Interviewer: An arginine juts from a helix of our target, a TfoX C-terminal domain-containing protein from Bacilli, into the nanobody's CDR3 loop.

Target: MKISQMKNLGEVNEAKLNQVGIMNSESLIRLGTEQAFLKVRDLVDDGACMNFLLALEGAIQDVPKKEITSERKTALQAFYRQVCSEK

Starting nanobody: QVQLQESGGGLVQPGGSLRLSCAASGSTSSINPMGWYRQVPGKERELVATITRTGRTEFADSARGRFTISRGNAKNTVYLQMNNLKPEDTAVYYCWSLSTGYYSTETWGQGTQVTVSS

Backbone model:
């Protein structure tokens, strides 16, 4: 289905994902949260934030961002710090 | 880690039905979504159907209206009901899942052969 029909993702997020070749729900789900975030951040929007990372995860799981488990949120926060740090 | 085990494949006549089952084991609490892909020799694996823990489904056009997908109790088992089977449905069917533990990771089953022939 279209990206903008997924939970947590609207037309702005869809446009960013489309610019990196992620055109539909299957493509996003196959790539996974972390790699989709990196593509958009690296190629389209270097200001991509933790809220976008959580939106991707919730879209893939088909749940609101707040229903992502605390264990998974912790893993995503660690990933975010790792990829966003200057070292 | 997650393991997927398929069952239910086999030989069936055109117009017949089969039900495929896939059971996930291991660290299954992080699995969402699950589904089925198929592969004909010489071609890439293609989507058949997926289902999330919330029950949202997606189908390839070739499967829409003939196939249904469901998840069992506890959401660690997925079923593909295939009706009105045609020779072009002949393929190896792979169970697939996305695990979201530490990092998003695909898991594939070993595959089960479905053959539709007279």
């Amino acid at each position: 289905m279209k990206i903008s029909q997924m939970k947590n993702l609207g037309e702005v997020n869809e446009a960013k994902l489309n610019q990196v070749g992620i055109m539909n729900s299957e493509s996003l789900i196959r790539l996974g949260t972390e790699q989709a975030f990196l593509k958009v951040r690296d190629l389209v929007d270097d200001g991509a934030c933790m809220n976008f990372l959580l939106a991707l995860e919730g879209a893939i799981q088909d749940v609101p961002k707040k229903e992502i488990t605390s264990e998974r949120k912790t893993a995503l926060q660690a990933f975010y710090r790792q990829v966003c740090s200057e070292k | 880690q997650v393991q997927l085990q398929e069952s239910g494949g086999g030989l069936v006549q055109p117009g017949g039905s089969l039900r495929l089952s896939c059971a996930a084991s291991g660290s299954t609490s992080s699995i969402n979504p699950m589904g089925w892909y198929r592969q004909v020799p010489g071609k890439e694996r293609e989507l058949v159907a997926t289902i999330t823990r919330t029950g949202r489904t997606e189908f390839a056009d070739s499967a829409r209206g003939r196939f249904t997908i469901s998840r069992g109790n506890a959401k660690n088992t997925v079923y593909l009901q295939m009706n009105n089977l045609k020779p072009e449905d002949t393929a190896v069917y792979y169970c697939w899942s996305l695990s979201t533990g530490y990092y998003s990771t695909e898991t594939w089953g070993q595959g089960t052969q479905v053959t539709v022939s007279s």

What surrounds that arginine?

Designer: It is target R72, numbering sequentially along each chain rather than by antibody convention. CDR3 also meets target E34, while CDR2 faces target D62 and the framework covers target E26 and R30. All structures and binding outcomes here are computed, not measured.

Interviewer: The start is our first reference, the design to beat. What does T54->G in CDR2 do?

Designer: It comes out far behind in the prediction, with no reliable pose. The threonine hydrogen-bonds to target D62 and rests against it. Glycine has no side chain to do either, and may also loosen the loop.

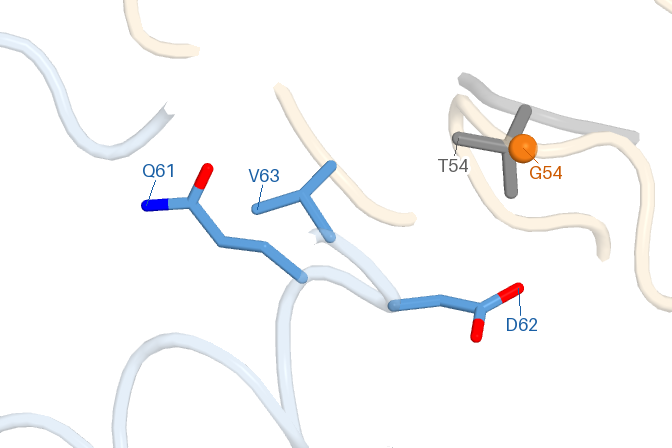
T54->G near target Q61, D62 and V63, with the old side chain gray, the new residue orange and the target blue. These views use one predicted model apiece and draw its polar contacts as dashes; the text counts only contacts that most of the models share.

Interviewer: And N32->T, E58->I, Y103->P and E106->M, across all three loops?

Designer: That variant falls far behind and cannot be placed confidently. The original side chains hydrogen-bond to the target's Q61 backbone, S25 and Q35, and form a salt bridge with its R30, respectively. No single mutation can be blamed.

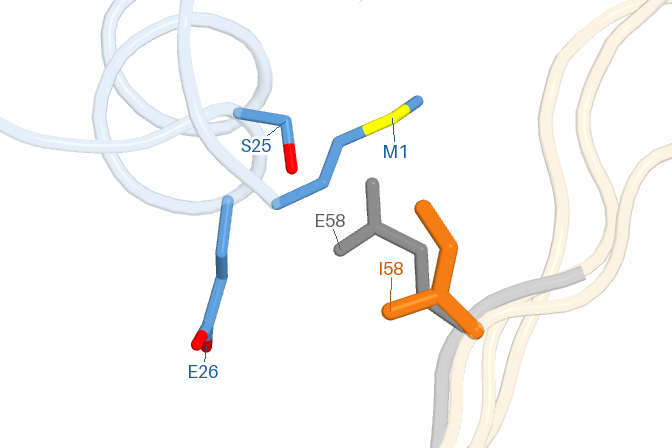
E58->I near target M1, S25 and E26, overlaid on the earlier design's pose.

Interviewer: What about N32->G alone, in CDR1?

Designer: It comes out ahead and becomes the reference. The asparagine hydrogen-bonds to the backbone of target Q61, whereas glycine makes no lasting contact, so the contacts don't explain the gain.

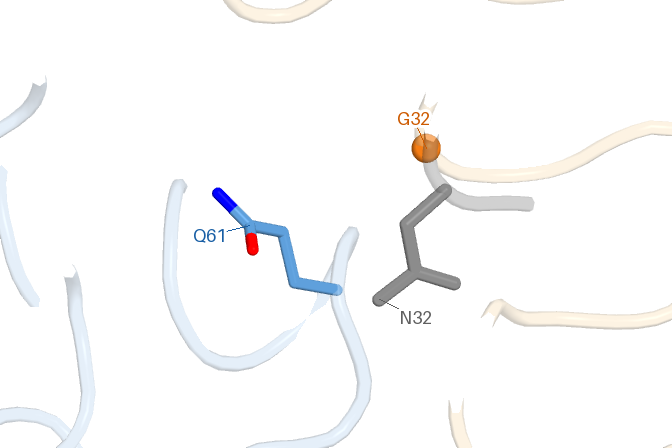
N32->G beside target Q61.

Interviewer: How about E58->R in CDR2, with L98->V, Y102->N and Y103->Q in CDR3?

Designer: The prediction puts it far behind, without a dependable pose. Binder E58 hydrogen-bonds to target S25, and binder Y103 lies against target E34 and F79. Reversing that charge or removing that ring could hurt, but neither is isolated.

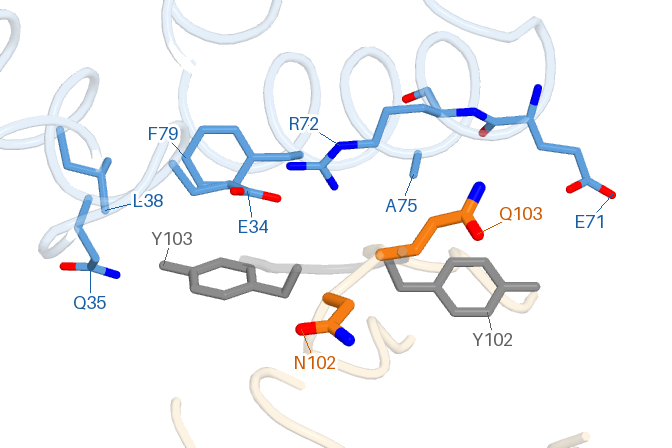
Y103->Q and Y102->N near target E34, Q35, R72 and F79.

Interviewer: Suppose we pair T54->Y with Y103->T?

Designer: The pair lands far behind. Binder Y54 leans on target V63 instead of hydrogen-bonding to D62. The short binder T103 only grazes target E34 and R72, giving up Q35 and F79. A new contact between binder Y102 and target A75 apparently cannot compensate.

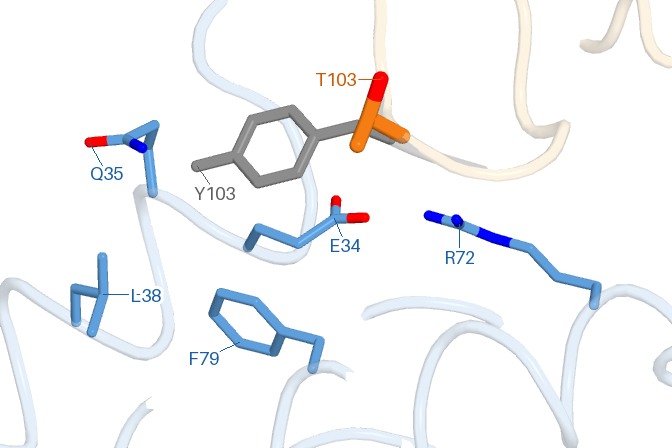
Y103->T near target E34, Q35, R72 and F79.

Interviewer: And T52->Y in CDR2 with Y102->P in CDR3?

Designer: This variant moves ahead, and both mutations join the reference. Binder Y52 keeps contact with target D62 and reaches I60, plausibly burying more nonpolar surface. Proline preserves the backbone hydrogen bond to target R72, although neighbouring binder G101 loses its own. The credit can't be divided.

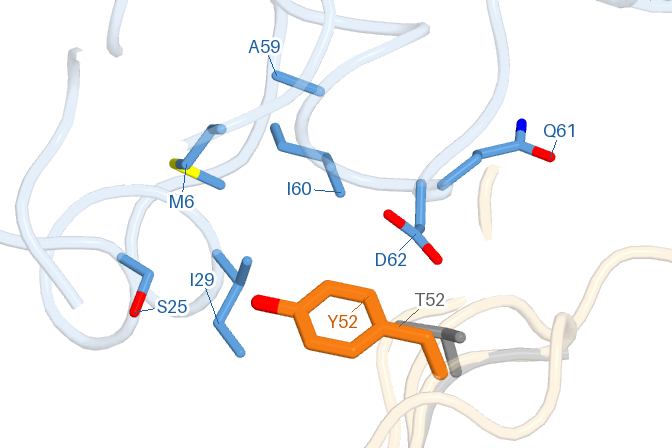
T52->Y among target I29, I60 and D62.

Interviewer: What happens with Y52->F?

Designer: It comes out about level, so tyrosine stays. Phenylalanine still covers target I60 and D62 and adds I29, while binder P33 loses target I60 and binder S104 loses target G32. The hydroxyl appears dispensable.

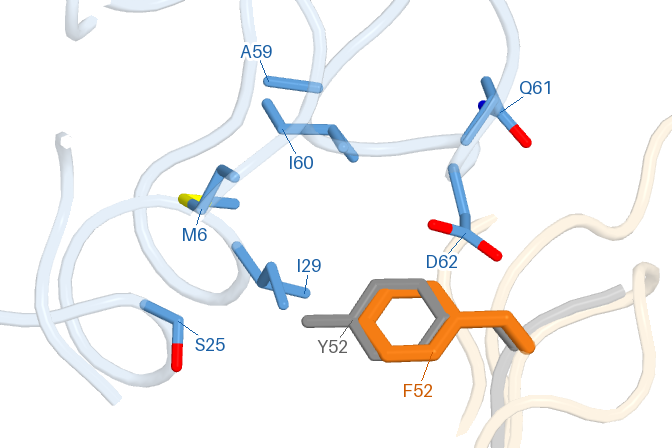
Y52->F among target I29, I60 and D62.

Interviewer: And Y52->F together with T100->Y, S104->I and E106->T in CDR3?

Designer: That drops far behind, with no convincing placement. Since Y52->F alone is neutral, suspicion falls on CDR3. Isoleucine lacks the hydroxyl that binder S104 offers target E34 and R72, threonine cannot form the salt bridge to target R30, and tyrosine may crowd target R72.

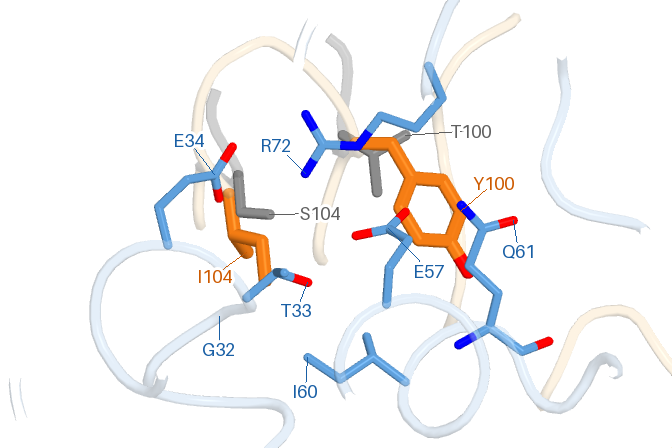
S104->I and T100->Y near target G32, E34 and R72, overlaid on the earlier design's pose.

Interviewer: How does Y52->N fare?

Designer: It trails by a wide margin, and its pose is uncertain. A small polar amide probably cannot replace a ring against target I60. Alongside the phenylalanine result, this suggests that aromatic packing matters here.

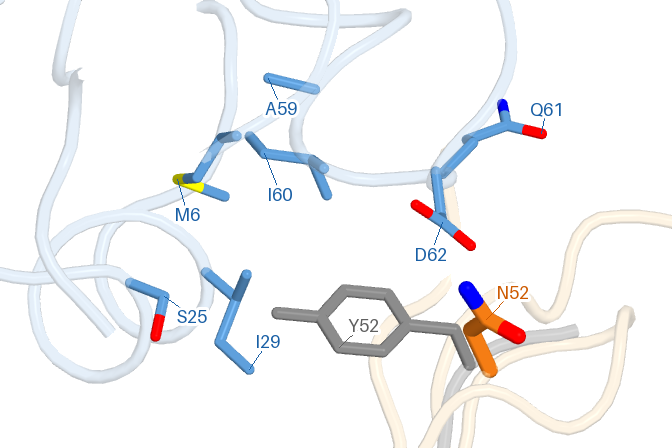
Y52->N near target I29, I60 and D62, overlaid on the earlier design's pose.

Interviewer: What about P102->G with Y103->S?

Designer: It comes out behind. Glycine keeps the backbone bond to target R72, but serine merely brushes target E34 and misses Q35 and F79. Binder S104 also slips off target G32. Lost packing or a floppier loop could be responsible.

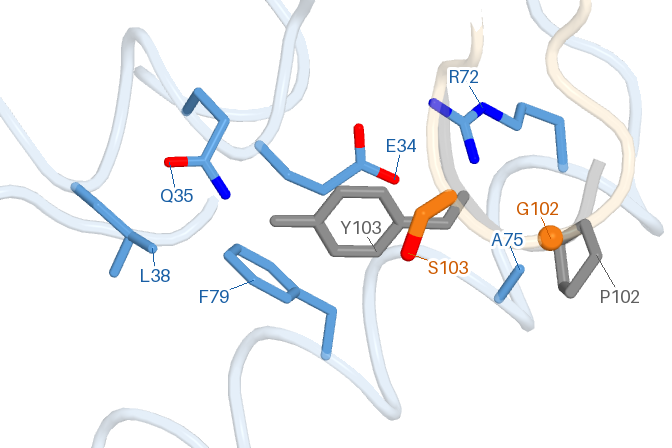
Y103->S and P102->G near target E34, Q35, R72 and F79.

Interviewer: And R56->N in CDR2 with L98->F in CDR3?

Designer: Far behind in the prediction, with no trustworthy pose. Asparagine cannot keep the arginine's salt bridge to target D62. The leucine only skims target I29, G32 and I60, and phenylalanine may fit there poorly. Either could contribute.

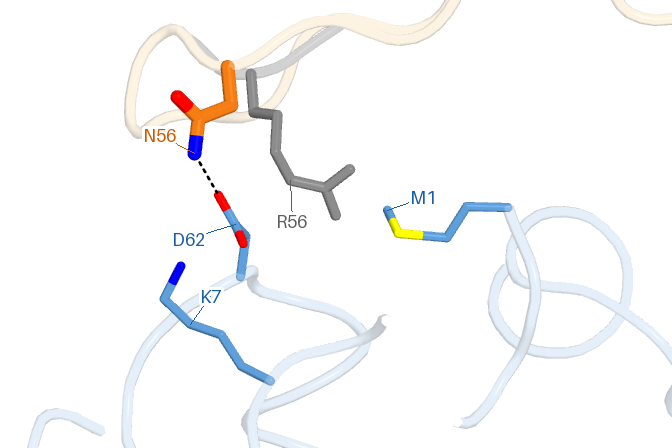
R56->N near target M1, K7 and D62.

Interviewer: What does T50->S in CDR2 do?

Designer: It roughly ties, leaving the reference unchanged. Both residues hardly reach target I29, so the methyl group seems to matter little. Binder Y52 gains contact with target M1, without evident benefit.

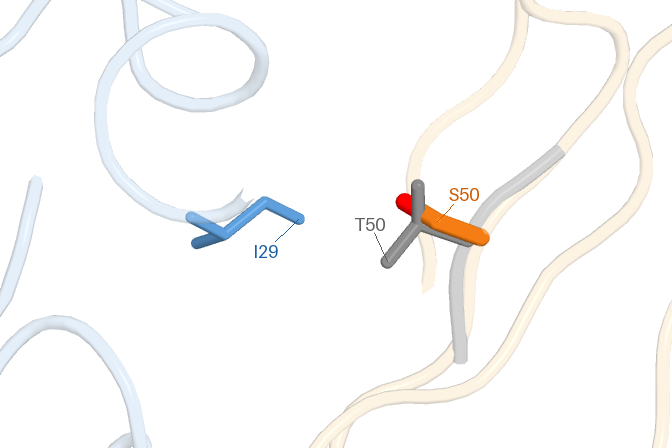
T50->S beside target I29.

Interviewer: How about T50->I, R56->N, L98->H and Y103->I?

Designer: They come out ahead, and all four enter the reference. Binder I50 now rests against target E26. Binder N56 trades the salt bridge with target D62 for a hydrogen bond, removing a positive charge near target K7. Binder H98 nestles against target I29 and I60 and hydrogen-bonds to the I29 backbone, while binder I103 retains only target E34. No mutation earns sole credit, but R56->N is evidently tolerated in this company.

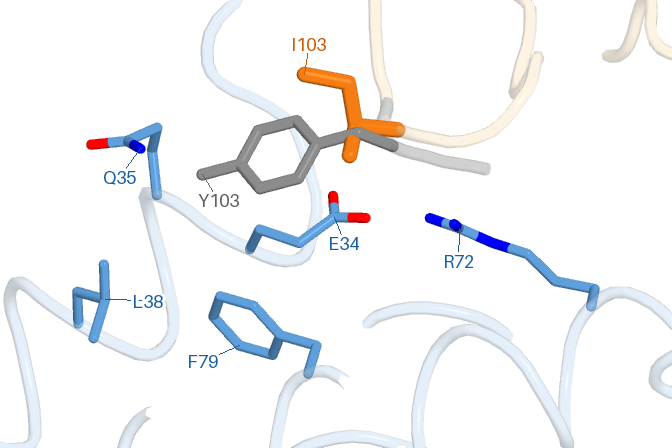
Y103->I near target E34, Q35 and F79.

Interviewer: And Y52->N, T54->E, I103->F and S104->R?

Designer: The variant falls far behind and has no settled pose. It removes the ring covering target I29 and I60, puts an acid beside target D62, and swaps the serine bridging target E34 and R72 for a bulky positive residue. Each is a plausible liability.

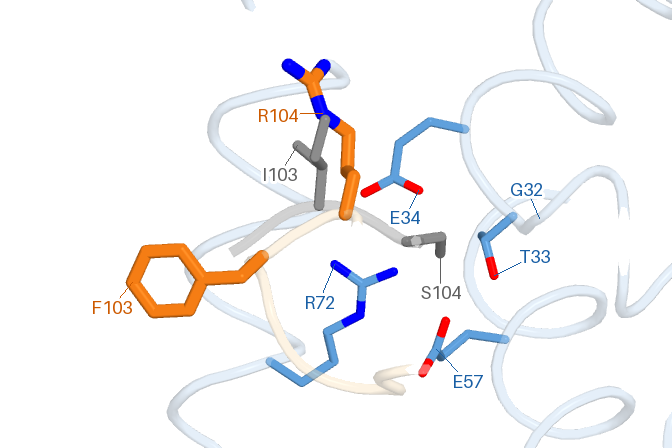
S104->R and I103->F near target G32, E34 and R72, overlaid on the earlier design's pose.

Interviewer: What about H98->Y alone?

Designer: The prediction places it behind. Tyrosine still contacts target I29 and I60 and gains hydrogen bonds to target T33 and E57, but loses the I29 backbone bond. Binder P33 loses target I29, and binder S104 loses target G32 and R72. The longer side chain probably displaces its neighbours.

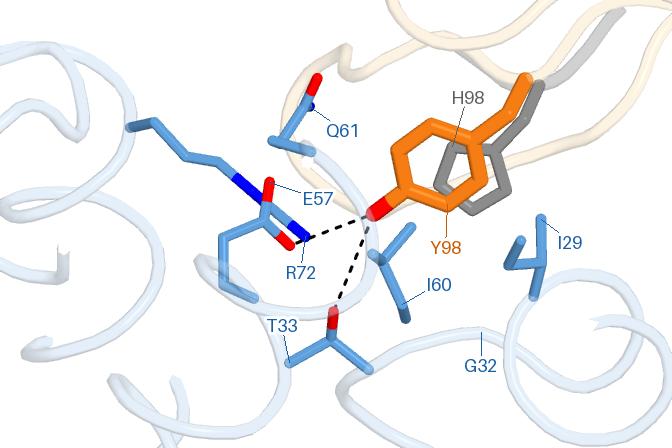
H98->Y among target I29, T33, E57 and I60.

Interviewer: And E58->V with H98->W?

Designer: That comes out far behind, with no reliable placement. Valine cannot reproduce the glutamate's hydrogen bonds to the target's S25 and M1 backbone, and tryptophan may be too large beside target I29. Their effects can't be separated.

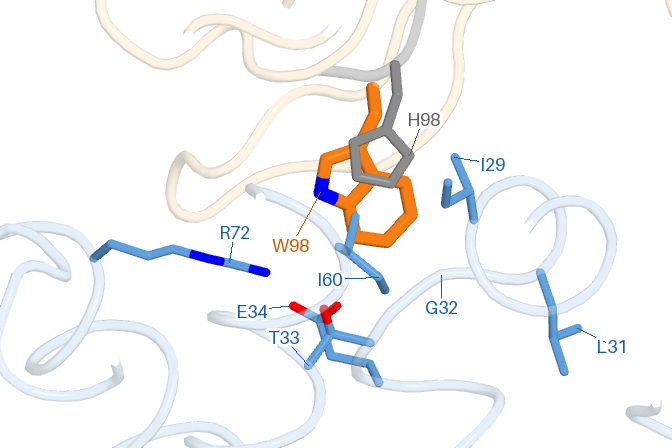
H98->W among target I29, G32, T33 and I60.

Interviewer: Which design is best overall?

Designer: The one carrying N32->G, T50->I, T52->Y, R56->N, L98->H, Y102->P and Y103->I. It is far ahead of the start in the prediction, with a confidently modelled interface.

Its sequence: QVQLQESGGGLVQPGGSLRLSCAASGSTSSIGPMGWYRQVPGKERELVAIIYRTGNTEFADSARGRFTISRGNAKNTVYLQMNNLKPEDTAVYYCWSHSTGPISTETWGQGTQVTVSS

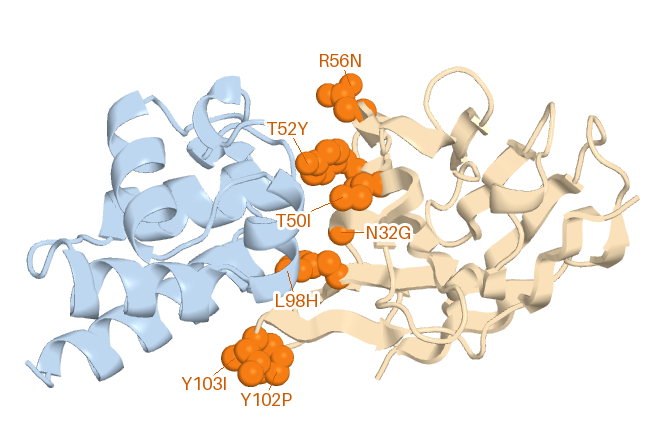
The whole final complex, with the target pale blue, the binder pale orange and side chains that differ from the start as orange spheres.

Interviewer: So what does this target want from a binder?

Designer: The predictions favor covering target I29 and I60 with an aromatic ring at binder position 52 and histidine at 98, supported by binder P33 and W96. Around that patch they favor polar partners: binder T54 and N56 for target D62, binder E58 for target M1 and S25, binder Y37 for target E26, and binder E106 for target R30. Target R72 is met by the binder's backbone at 102 and its small S104, which also bonds to target E34.

They disfavor glycine at binder position 54, asparagine at 52 and tyrosine at 98. Other large rings at 98, bulk at 104, smaller polar residues at 103 and losing the acids at 58 or 106 also look risky, though that evidence comes only from combined mutations.